# Varying a minibinder against an F-box domain-containing protein

The target is an F-box domain-containing protein from Pentapetalae.

Target sequence: MKQSERNIQRTLPLDIALKIASSLHVLDLCSLGSCSQFWRDSCGSDSIWESLTKQRWPSLHSSSFDPNTKGWKEIYIRMHREKAGSAAEVVGFVEQCSLSESIDVGDYQKAIEDLSSMQLSFEDVQMFLFKPKLNVLLNLVGLHYCIFCLEMPADRVMDTLVGCNILERKVHVKWWKLGRWFYGFRMRDESCSCWVSLEDLLTGKGEEVLGVLRRGAVHEVFRVEISISNPTSTSWCQSTQGQG

Starting binder sequence: GRTERRIRALRPQVRAVRRARMALVQLYRENAGNGKRQAQIRLAIPWLDPTLARLIRMLIAEMAKL

In silico complex, binder last:
């Protein structure tokens, strides 16, 4: 065969095609496949959609799928819609719980447990919860889920929050502690509060606050509340002794 | 009408091809120091430009009908 005939490239190499496909939102990928035979052949193959599905939802591999499974594009789109619906349910729950611009840690933890039971991936959280127009409590729920349930490296979560333009959004966290016993007396209860950014929570600065959110109302801590407004203009972190 | 529908179909295709091109350029930059890999990536870029040019011409032609 002549060399000129062998230089005509009809598709992208698979690894290049997968990199492109994985960088596109699902609607853009579908649009790309509609543009030409070249793009349909390069990025629209069942093997590409299989790889995309397994990359986005690795915990759903092998035991759920027959090796002869076909129609991976339809599977991917179905999974995407299912996870979008799951995320919307959690959004609705948190918004209902936070009508007074705050949420109790019990409801906050319920939202995180719901995300876990629905098996949302990191990409799902990025797409559905890391939105700047969404209630910041939902950004926080997503962040907590990524760190503690998905066990994502903090620096990767940080980079994603920068890209989503939510890194500097803030929440107010307040928690109340029962007073200790001292020679038959119970000392006054105390409260602590912090006004923290999502960035602070991913660094050592917010380690105590994130720990309070993870543990919730246990042991001497009998109440934790998360708010979207700072009720005071005072210092970064405060403690008050609260029983009158 | 028909013109508005054609424009609505073309805009996502232009966006998708531009984003695919940006992904290839980024992949090329990430493979600095790997000449064989960069050559593979560079060979793929010419397939994007004719597609993008065709879609942009179609979009402009449809918009001119308004």
């Amino acid at each position: 065969m002549k060399q000129s005939e062998r230089n005509i490239q009809r598709t992208l190499p698979l690894d290049i095609a997968l990199k492109i496909a994985s960088s596109l939102h699902v609607l853009d990928l579908c649009s790309l496949g509609s543009c030409s035979q070249f793009w349909r052949d390069s990025c629209g193959s069942d093997s590409i959609w299989e790889s995309l599905t397994k990359q986005r939802w690795p915990s759903l591999h092998s035991s759920s799928f027959d090796p002869n499974t076909k129609g991976w594009k339809e599977i991917y789109i179905r999974m995407h819609r299912e996870k979008a619906g799951s995320a919307a349910e959690v959004v609705g729950f948190v918004e209902q719980c936070s009508l007074s611009e705050s949420i109790d840690v019990g409801d906050y933890q319920k939202a995180i447990e719901d995300l876990s039971s629905m098996q949302l991936s990191f990409e799902d959280v990025q797409m559905f919860l890391f939105k700047p127009k969404l209630n910041v409590l939902l950004n926080l729920v997503g962040l907590h889920y990524c760190i503690f349930c998905l066990e994502m490296p903090a620096d990767r979560v940080m980079d994603t929050l920068v890209g989503c333009n939510i890194l500097e959004r803030k929440v107010h966290v307040k928690w109340w502690k029962l007073g200790r016993w001292f020679y038959g007396f119970r000392m006054r209860d105390e409260s602590c509060s912090c006004w923290v950014s999502l960035e602070d929570l991913l660094t050592g600065k917010g380690e105590e606050v994130l720990g309070v959110l993870r543990r919730g109302a246990v042991h001497e801590v009998f109440r934790v509340e998360i708010s979207i407004s700072n009720p005071t203009s005072t210092s970064w972190c405060q403690s008050t002794q609260g029983q009158g | 009408g028909r013109t508005e529908r054609r424009i609505r179909a073309l805009r996502p295709q232009v966006r998708a091809v531009r984003r695919a091109r940006m992904a290839l350029v980024q992949l090329y930059r990430e493979n600095a120091g790997n000449g064989k890999r960069q050559a593979q990536i560079r060979l793929a870029i010419p397939w994007l430009d004719p597609t993008l040019a065709r879609l942009i011409r179609m979009l402009i032609a449809e918009m001119a009908k308004l």

All structures and binding effects described here are predicted by computation, not measured in a laboratory.

1. Which word fits the predicted binding of the V17L, A20F, A23T variant: stronger or weaker? Weaker, so the starting design stays. On the binder's first helix, Val17 grazes target Leu32 and Cys35, Ala20 rests on target Leu32, and Ala23 meets target Ile20. All three replacements are larger and may crowd this hydrophobic patch, though the variant cannot be placed reliably.

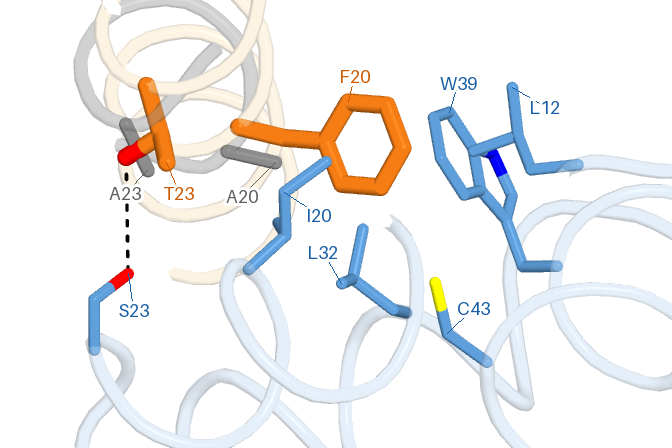
A20F and A23T near target Ile20, Ser23 and Leu32, with old side chains gray, new ones orange and target residues blue. Only one of the repeated predictions is pictured each time, with dashes for its possible hydrogen bonds; the description keeps to bonds found in a majority of the models.

2. Suppose R15Y, W47L and L48M are introduced. What happens to predicted binding? Probably little, and they are not kept. Tyr15 loses the salt bridge from Arg15 to target Asp28, Leu47 trades target Gln9 and Phe38 for Thr11, and Met48 stays against target Trp39. Other contacts also disappear, so the even result is hard to explain.

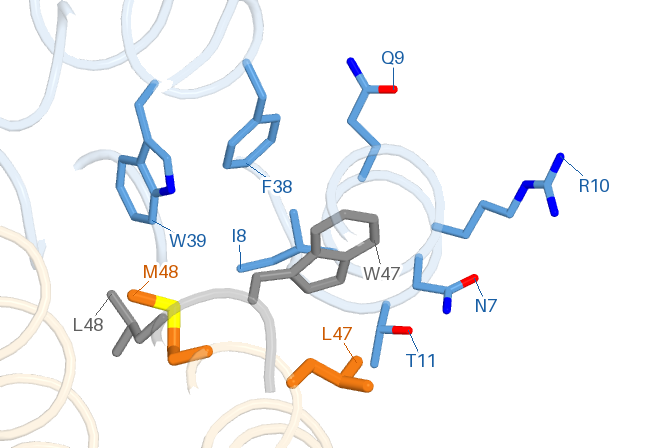
W47L and L48M beside target Gln9, Thr11, Phe38 and Trp39.

3. Is modelled binding worse or better with Q13A, Q40E and W47L? Worse. Originally, Gln13 lies against target Cys35, Gln40 skims target Ile16, and Trp47 covers target Gln9 and Phe38. Trimming side chains while adding a charge near a hydrophobic residue could be costly, but the new arrangement is uncertain.

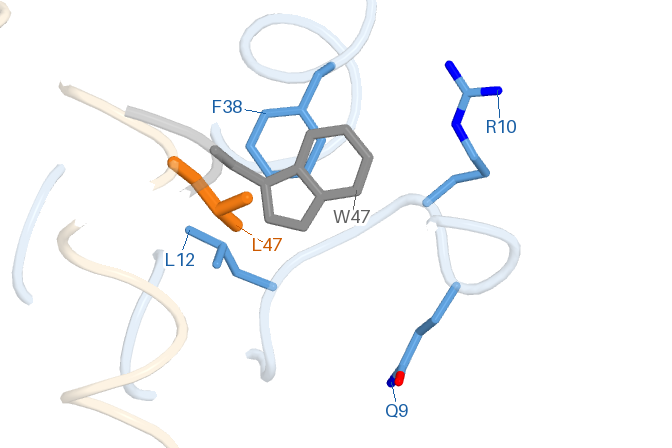
W47L with target Gln9, Leu12 and Phe38.

4. Is the Q40I variant expected to bind better than, worse than, or the same as the best design so far? About the same, so it is set aside. On the binder's second helix, Gln40 hardly reaches target Ile16, whereas Ile40 settles against target Pro13 and Ile16. Added hydrophobic contact does not always pay.

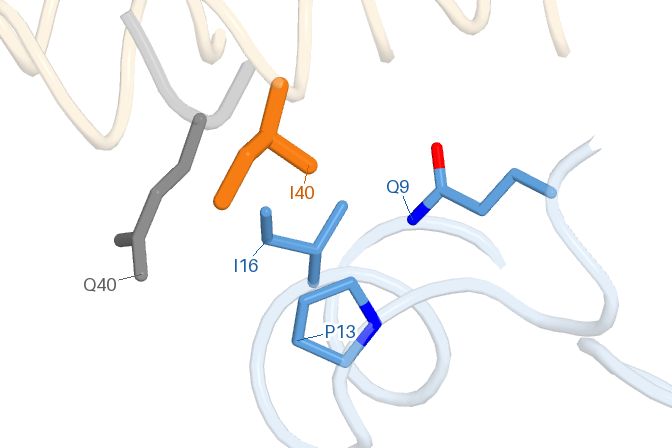
Q40I beside target Pro13 and Ile16.

5. With A16K, L24G and R54M, is computed binding stronger or weaker? Much weaker, with no dependable placement. Binder Ala16 nestles among target Asp28, Ser31 and Leu32, where lysine may not fit. Glycine strips away the side chain touching target Ile20 and can loosen a helix, while methionine cannot replace Arg54's hydrogen bond to the backbone of target Cys35.

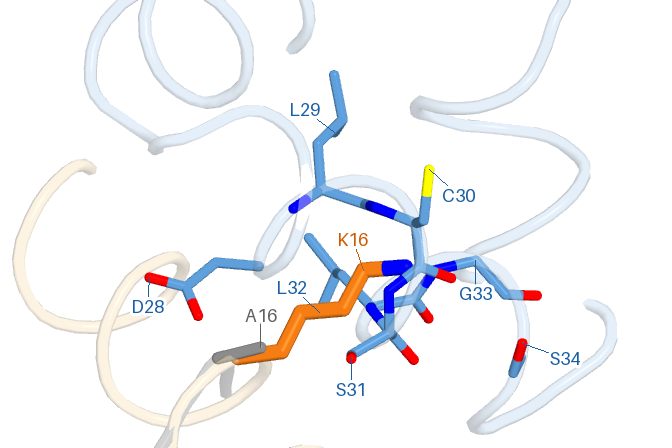
A16K, overlaid on the earlier design's pose, near target Asp28, Ser31 and Leu32.

6. Suppose the binder takes R15N, A16L and I41M. What is expected of its binding? It probably weakens greatly. Asparagine cannot reproduce Arg15's salt bridge to target Asp28, and methionine reshapes the side chain facing target Ile16. The new contacts are unknown, but a larger residue at binder position 16 is again a suspect.

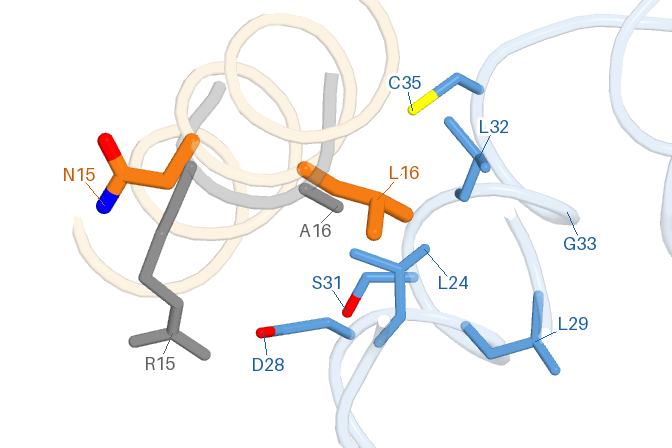
A16L and R15N, overlaid on the earlier design's pose, near target Asp28, Ser31 and Leu32.

7. Is predicted binding worse or better with L43F and L48F? Neither; it is about unchanged, and both are dropped. Leu43 only brushes target Gln9, and Phe43 finds no lasting partner. Phe48 leans on target Trp39 as leucine and methionine do, suggesting that this position accepts several hydrophobic shapes.

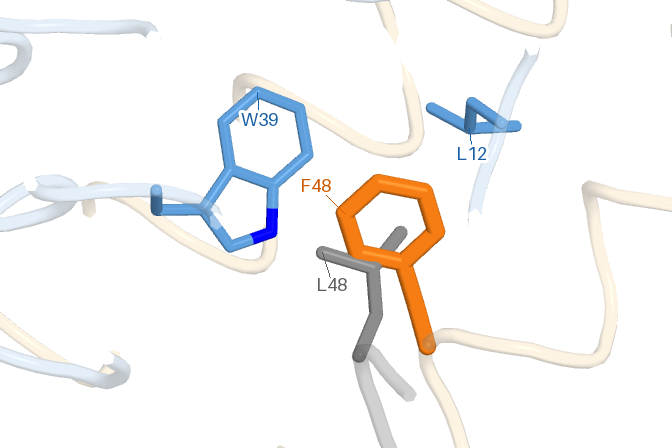
L48F with target Leu12 and Trp39.

8. Is the V17R, L43R variant better, worse or the same for computed binding? Far worse. Val17 sits at the fringe of target Leu32 and Cys35, and Leu43 at the fringe of target Gln9. No trustworthy complex emerges, but a long, charged arginine at position 17 plausibly suits those nonpolar neighbours poorly.

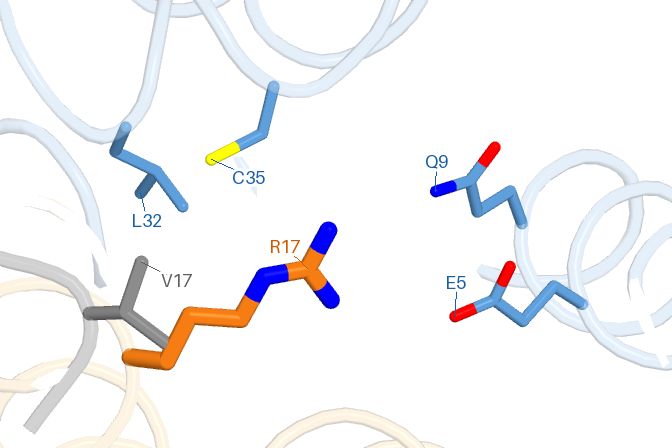
V17R near target Leu32 and Cys35.

9. Which describes predicted binding with P12I, A20Q and R37K: stronger or weaker? Much weaker. Beforehand, Pro12 grazes target Ser31, Ala20 meets target Leu32, and Arg37 forms a salt bridge with target Asp15. Lysine preserves the charge, while glutamine brings bulk and polarity to a hydrophobic spot. With the variant's position unresolved, blame cannot be assigned.

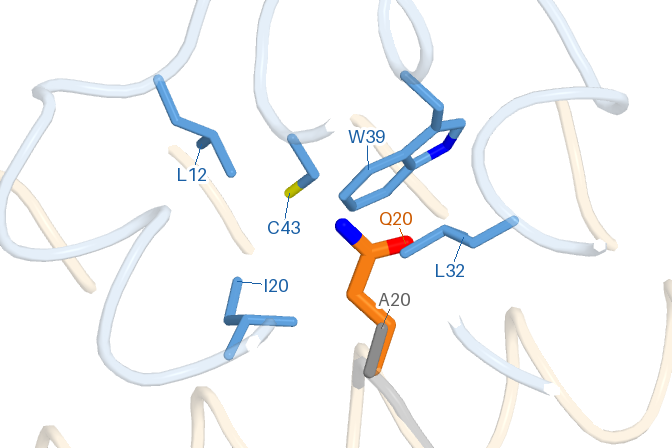
A20Q, overlaid on the earlier design's pose, among target Ile20, Leu32 and Trp39.

10. Suppose A20L, L48F and R54I go in together. What happens to modelled binding? It likely drops sharply, and no clear binding geometry remains. Phe48 is tolerated against target Trp39 in round 7, so suspicion falls on crowding at target Leu32 by Leu20, or on losing Arg54's hydrogen bond to target Cys35.

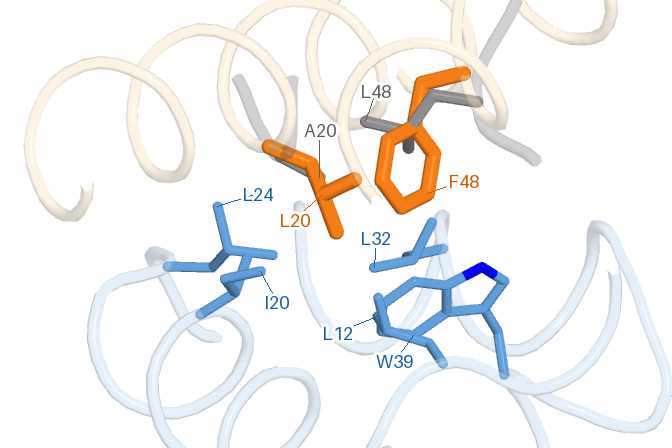
A20L and L48F with target Ile20, Leu32 and Trp39.

11. Is binding predicted to be worse or better with A20M and I41R? Far worse, leaving the start as the best design so far. Arginine puts a charge where Ile41 meets target Ile16, and methionine enlarges the side chain facing target Leu32. The new contacts are uncertain, but every larger residue at position 20 has accompanied a loss, which suggests limited room.

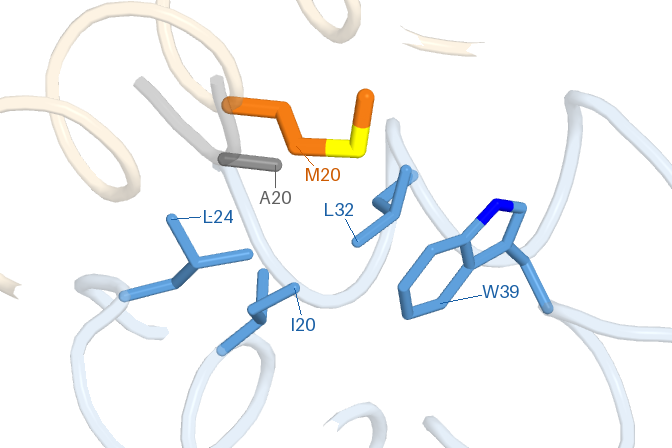
A20M among target Ile20, Leu24, Leu32 and Trp39.

12. Is the L24A variant better than, worse than, or the same as the best design so far in predicted binding? Far better, and it is carried forward. Ala24, on the first helix, still touches target Ile20. Binder Arg37 and Gln40 gain contact with target Ile16 and Pro13 respectively, although other contacts go, including Glu30's salt bridge to target Lys19. This mutation stands alone and earns the credit; the smaller side chain may let the helices seat more comfortably.

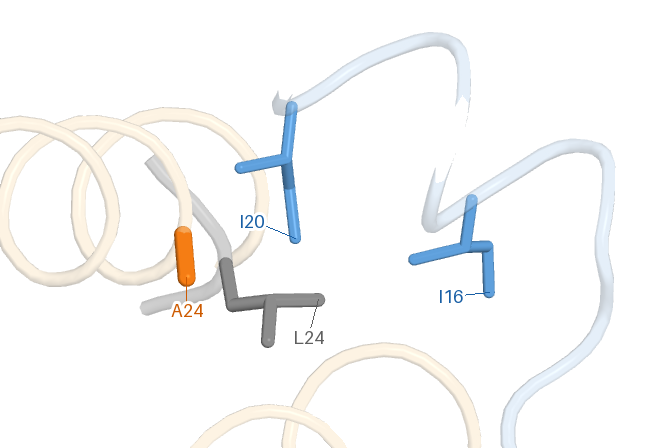
L24A beside target Ile16 and Ile20.

13. Stronger or weaker: which fits computed binding after A16L, R37L and A44R? Much weaker. Leu37 cannot keep the salt bridge to target Asp15, Leu16 may overfill the space by target Ser31 and Leu32, and Arg44 adds bulk and charge where alanine skims target Leu12 and Ile20. Without a reliable complex, any of these could be responsible.

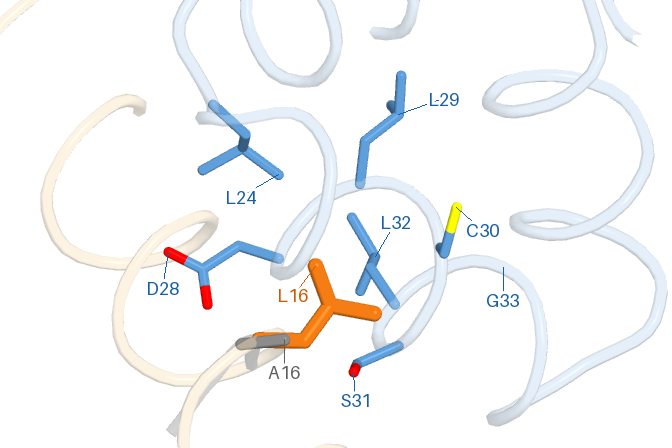
A16L, overlaid on the earlier design's pose, beside target Asp28, Ser31 and Leu32.

14. Suppose R19F and T51F are introduced. How does predicted binding respond? It probably weakens. Phe19 still lies against target Asp28 but lacks arginine's salt bridge. Phe51 makes fuller contact with target Cys35 than threonine does, while binder Leu43 leaves target Leu12. The lost charge pairing may outweigh the added packing.

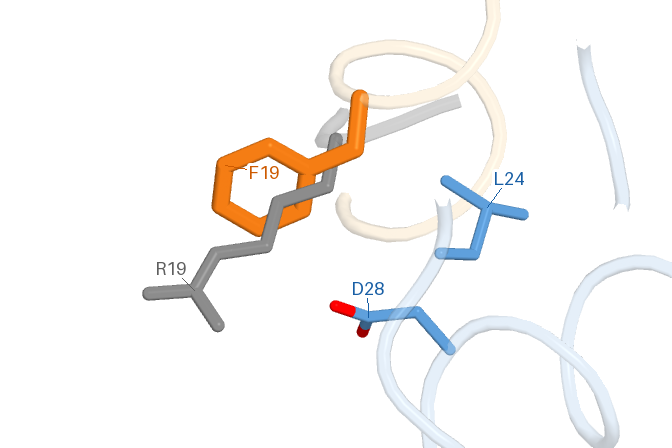
R19F with target Leu24 and Asp28.

15. Is modelled binding worse or better with R37K, A44V and L55Q? Far worse, and the variant's placement is unclear. Arg37 engages target Asp15 and Ile16, which lysine may do less well despite its matching charge. Branched valine could crowd target Leu12 and Ile20, and glutamine makes a light contact near target Cys35 polar.

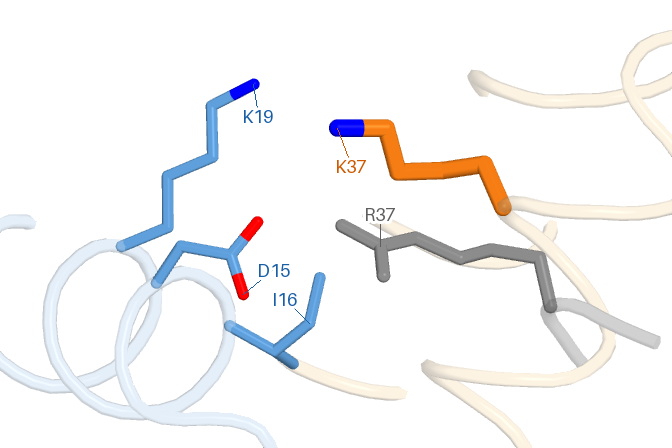
R37K near target Asp15, Ile16 and Lys19.

16. Is the Q13D, A16R, R19H variant better, worse or the same for expected binding? Far worse, so the L24A design stays. There, Gln13 hydrogen-bonds to target Ser34 and Arg19 pairs with target Asp28. The shorter replacements may lose both links, and arginine probably overfills Ala16's niche, though no dependable structure confirms this.

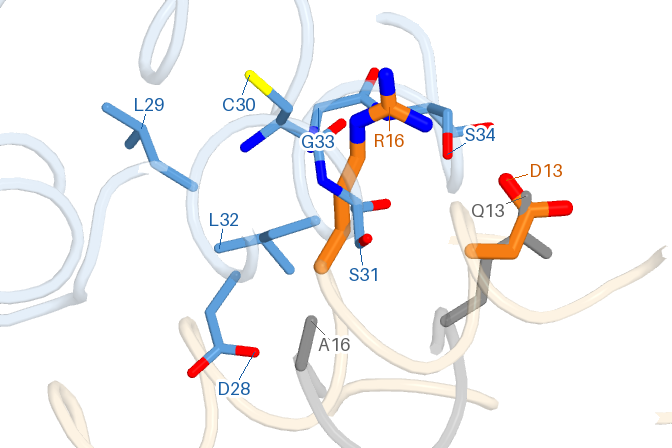
A16R and Q13D, overlaid on the earlier design's pose, near target Asp28, Leu32 and Ser34.

17. Which word suits predicted binding with P12Y and W47L: stronger or weaker? Stronger, and both are carried forward. Pro12 hardly meets target Ser31, whereas Tyr12 reaches target Leu27. Leu47 keeps tryptophan's contacts with target Leu12 and Phe38 and adds target Trp39, perhaps fitting this hydrophobic cluster more neatly. Neither mutation is isolated, and the variants with W47L in rounds 2 and 3 show no gain, so its value may depend on context.

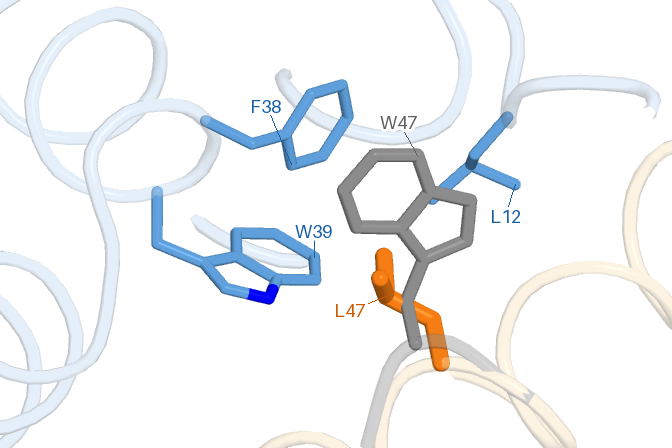
W47L among target Leu12, Phe38 and Trp39.

18. Suppose Y12P, P46E and P50L are introduced. What happens to computed binding? It likely improves, and all three are kept. Position 12 returns to proline, giving up target Leu27. On the second helix, two prolines without lasting target contacts give way to Glu46, against target Ile8, and Leu50, against target Ser4 and Glu5. Binder Thr51 also gains a hydrogen bond to target Glu5. Prolines disrupt helices, so removing these may help this stretch align with the target.

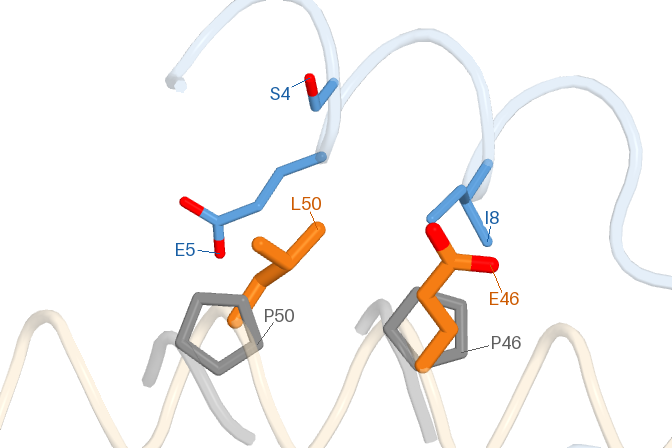
P50L and P46E beside target Ser4, Glu5 and Ile8.

The best design overall carries L24A, P46E, W47L and P50L, and is predicted to bind far better than the start.

Final sequence: GRTERRIRALRPQVRAVRRARMAAVQLYRENAGNGKRQAQIRLAIELLDLTLARLIRMLIAEMAKL

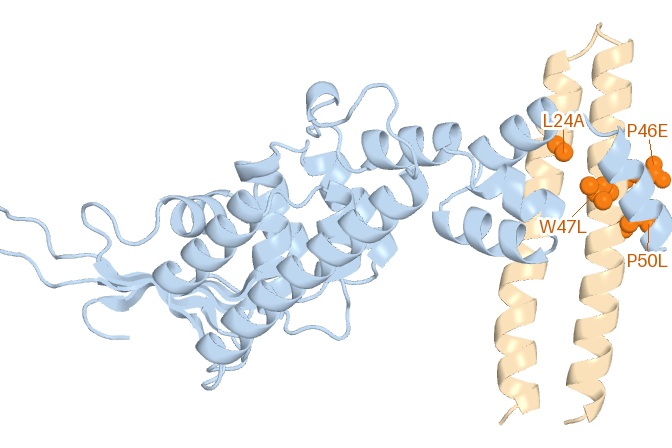
The final complex, with the target pale blue, the binder pale orange and side chains that differ from the start as orange spheres.

On the binder's first helix, the predictions favor small side chains: Ala16 and Ala20 against target Leu32, and Ala24 against target Ile20. Only position 24 among these is tested alone. Around them, they favor Gln13 beside target Ser34, and Arg19 and Arg37 paired with target Asp28 and Asp15. Binder Arg15 also pairs with target Asp28 but appears more dispensable.

On the second helix, they favor hydrophobic Ile41 at target Ile16, small Ala44 at target Leu12, and Leu47 and Leu48 at the aromatic patch of target Phe38 and Trp39. Glu46 and Leu50 in place of prolines extend the interface, with Thr51 and Arg54 making polar links to target Glu5. The predictions argue against bulk at positions 16, 20 and 44, new charges facing hydrophobic patches, and giving up the arginines at 19 and 37.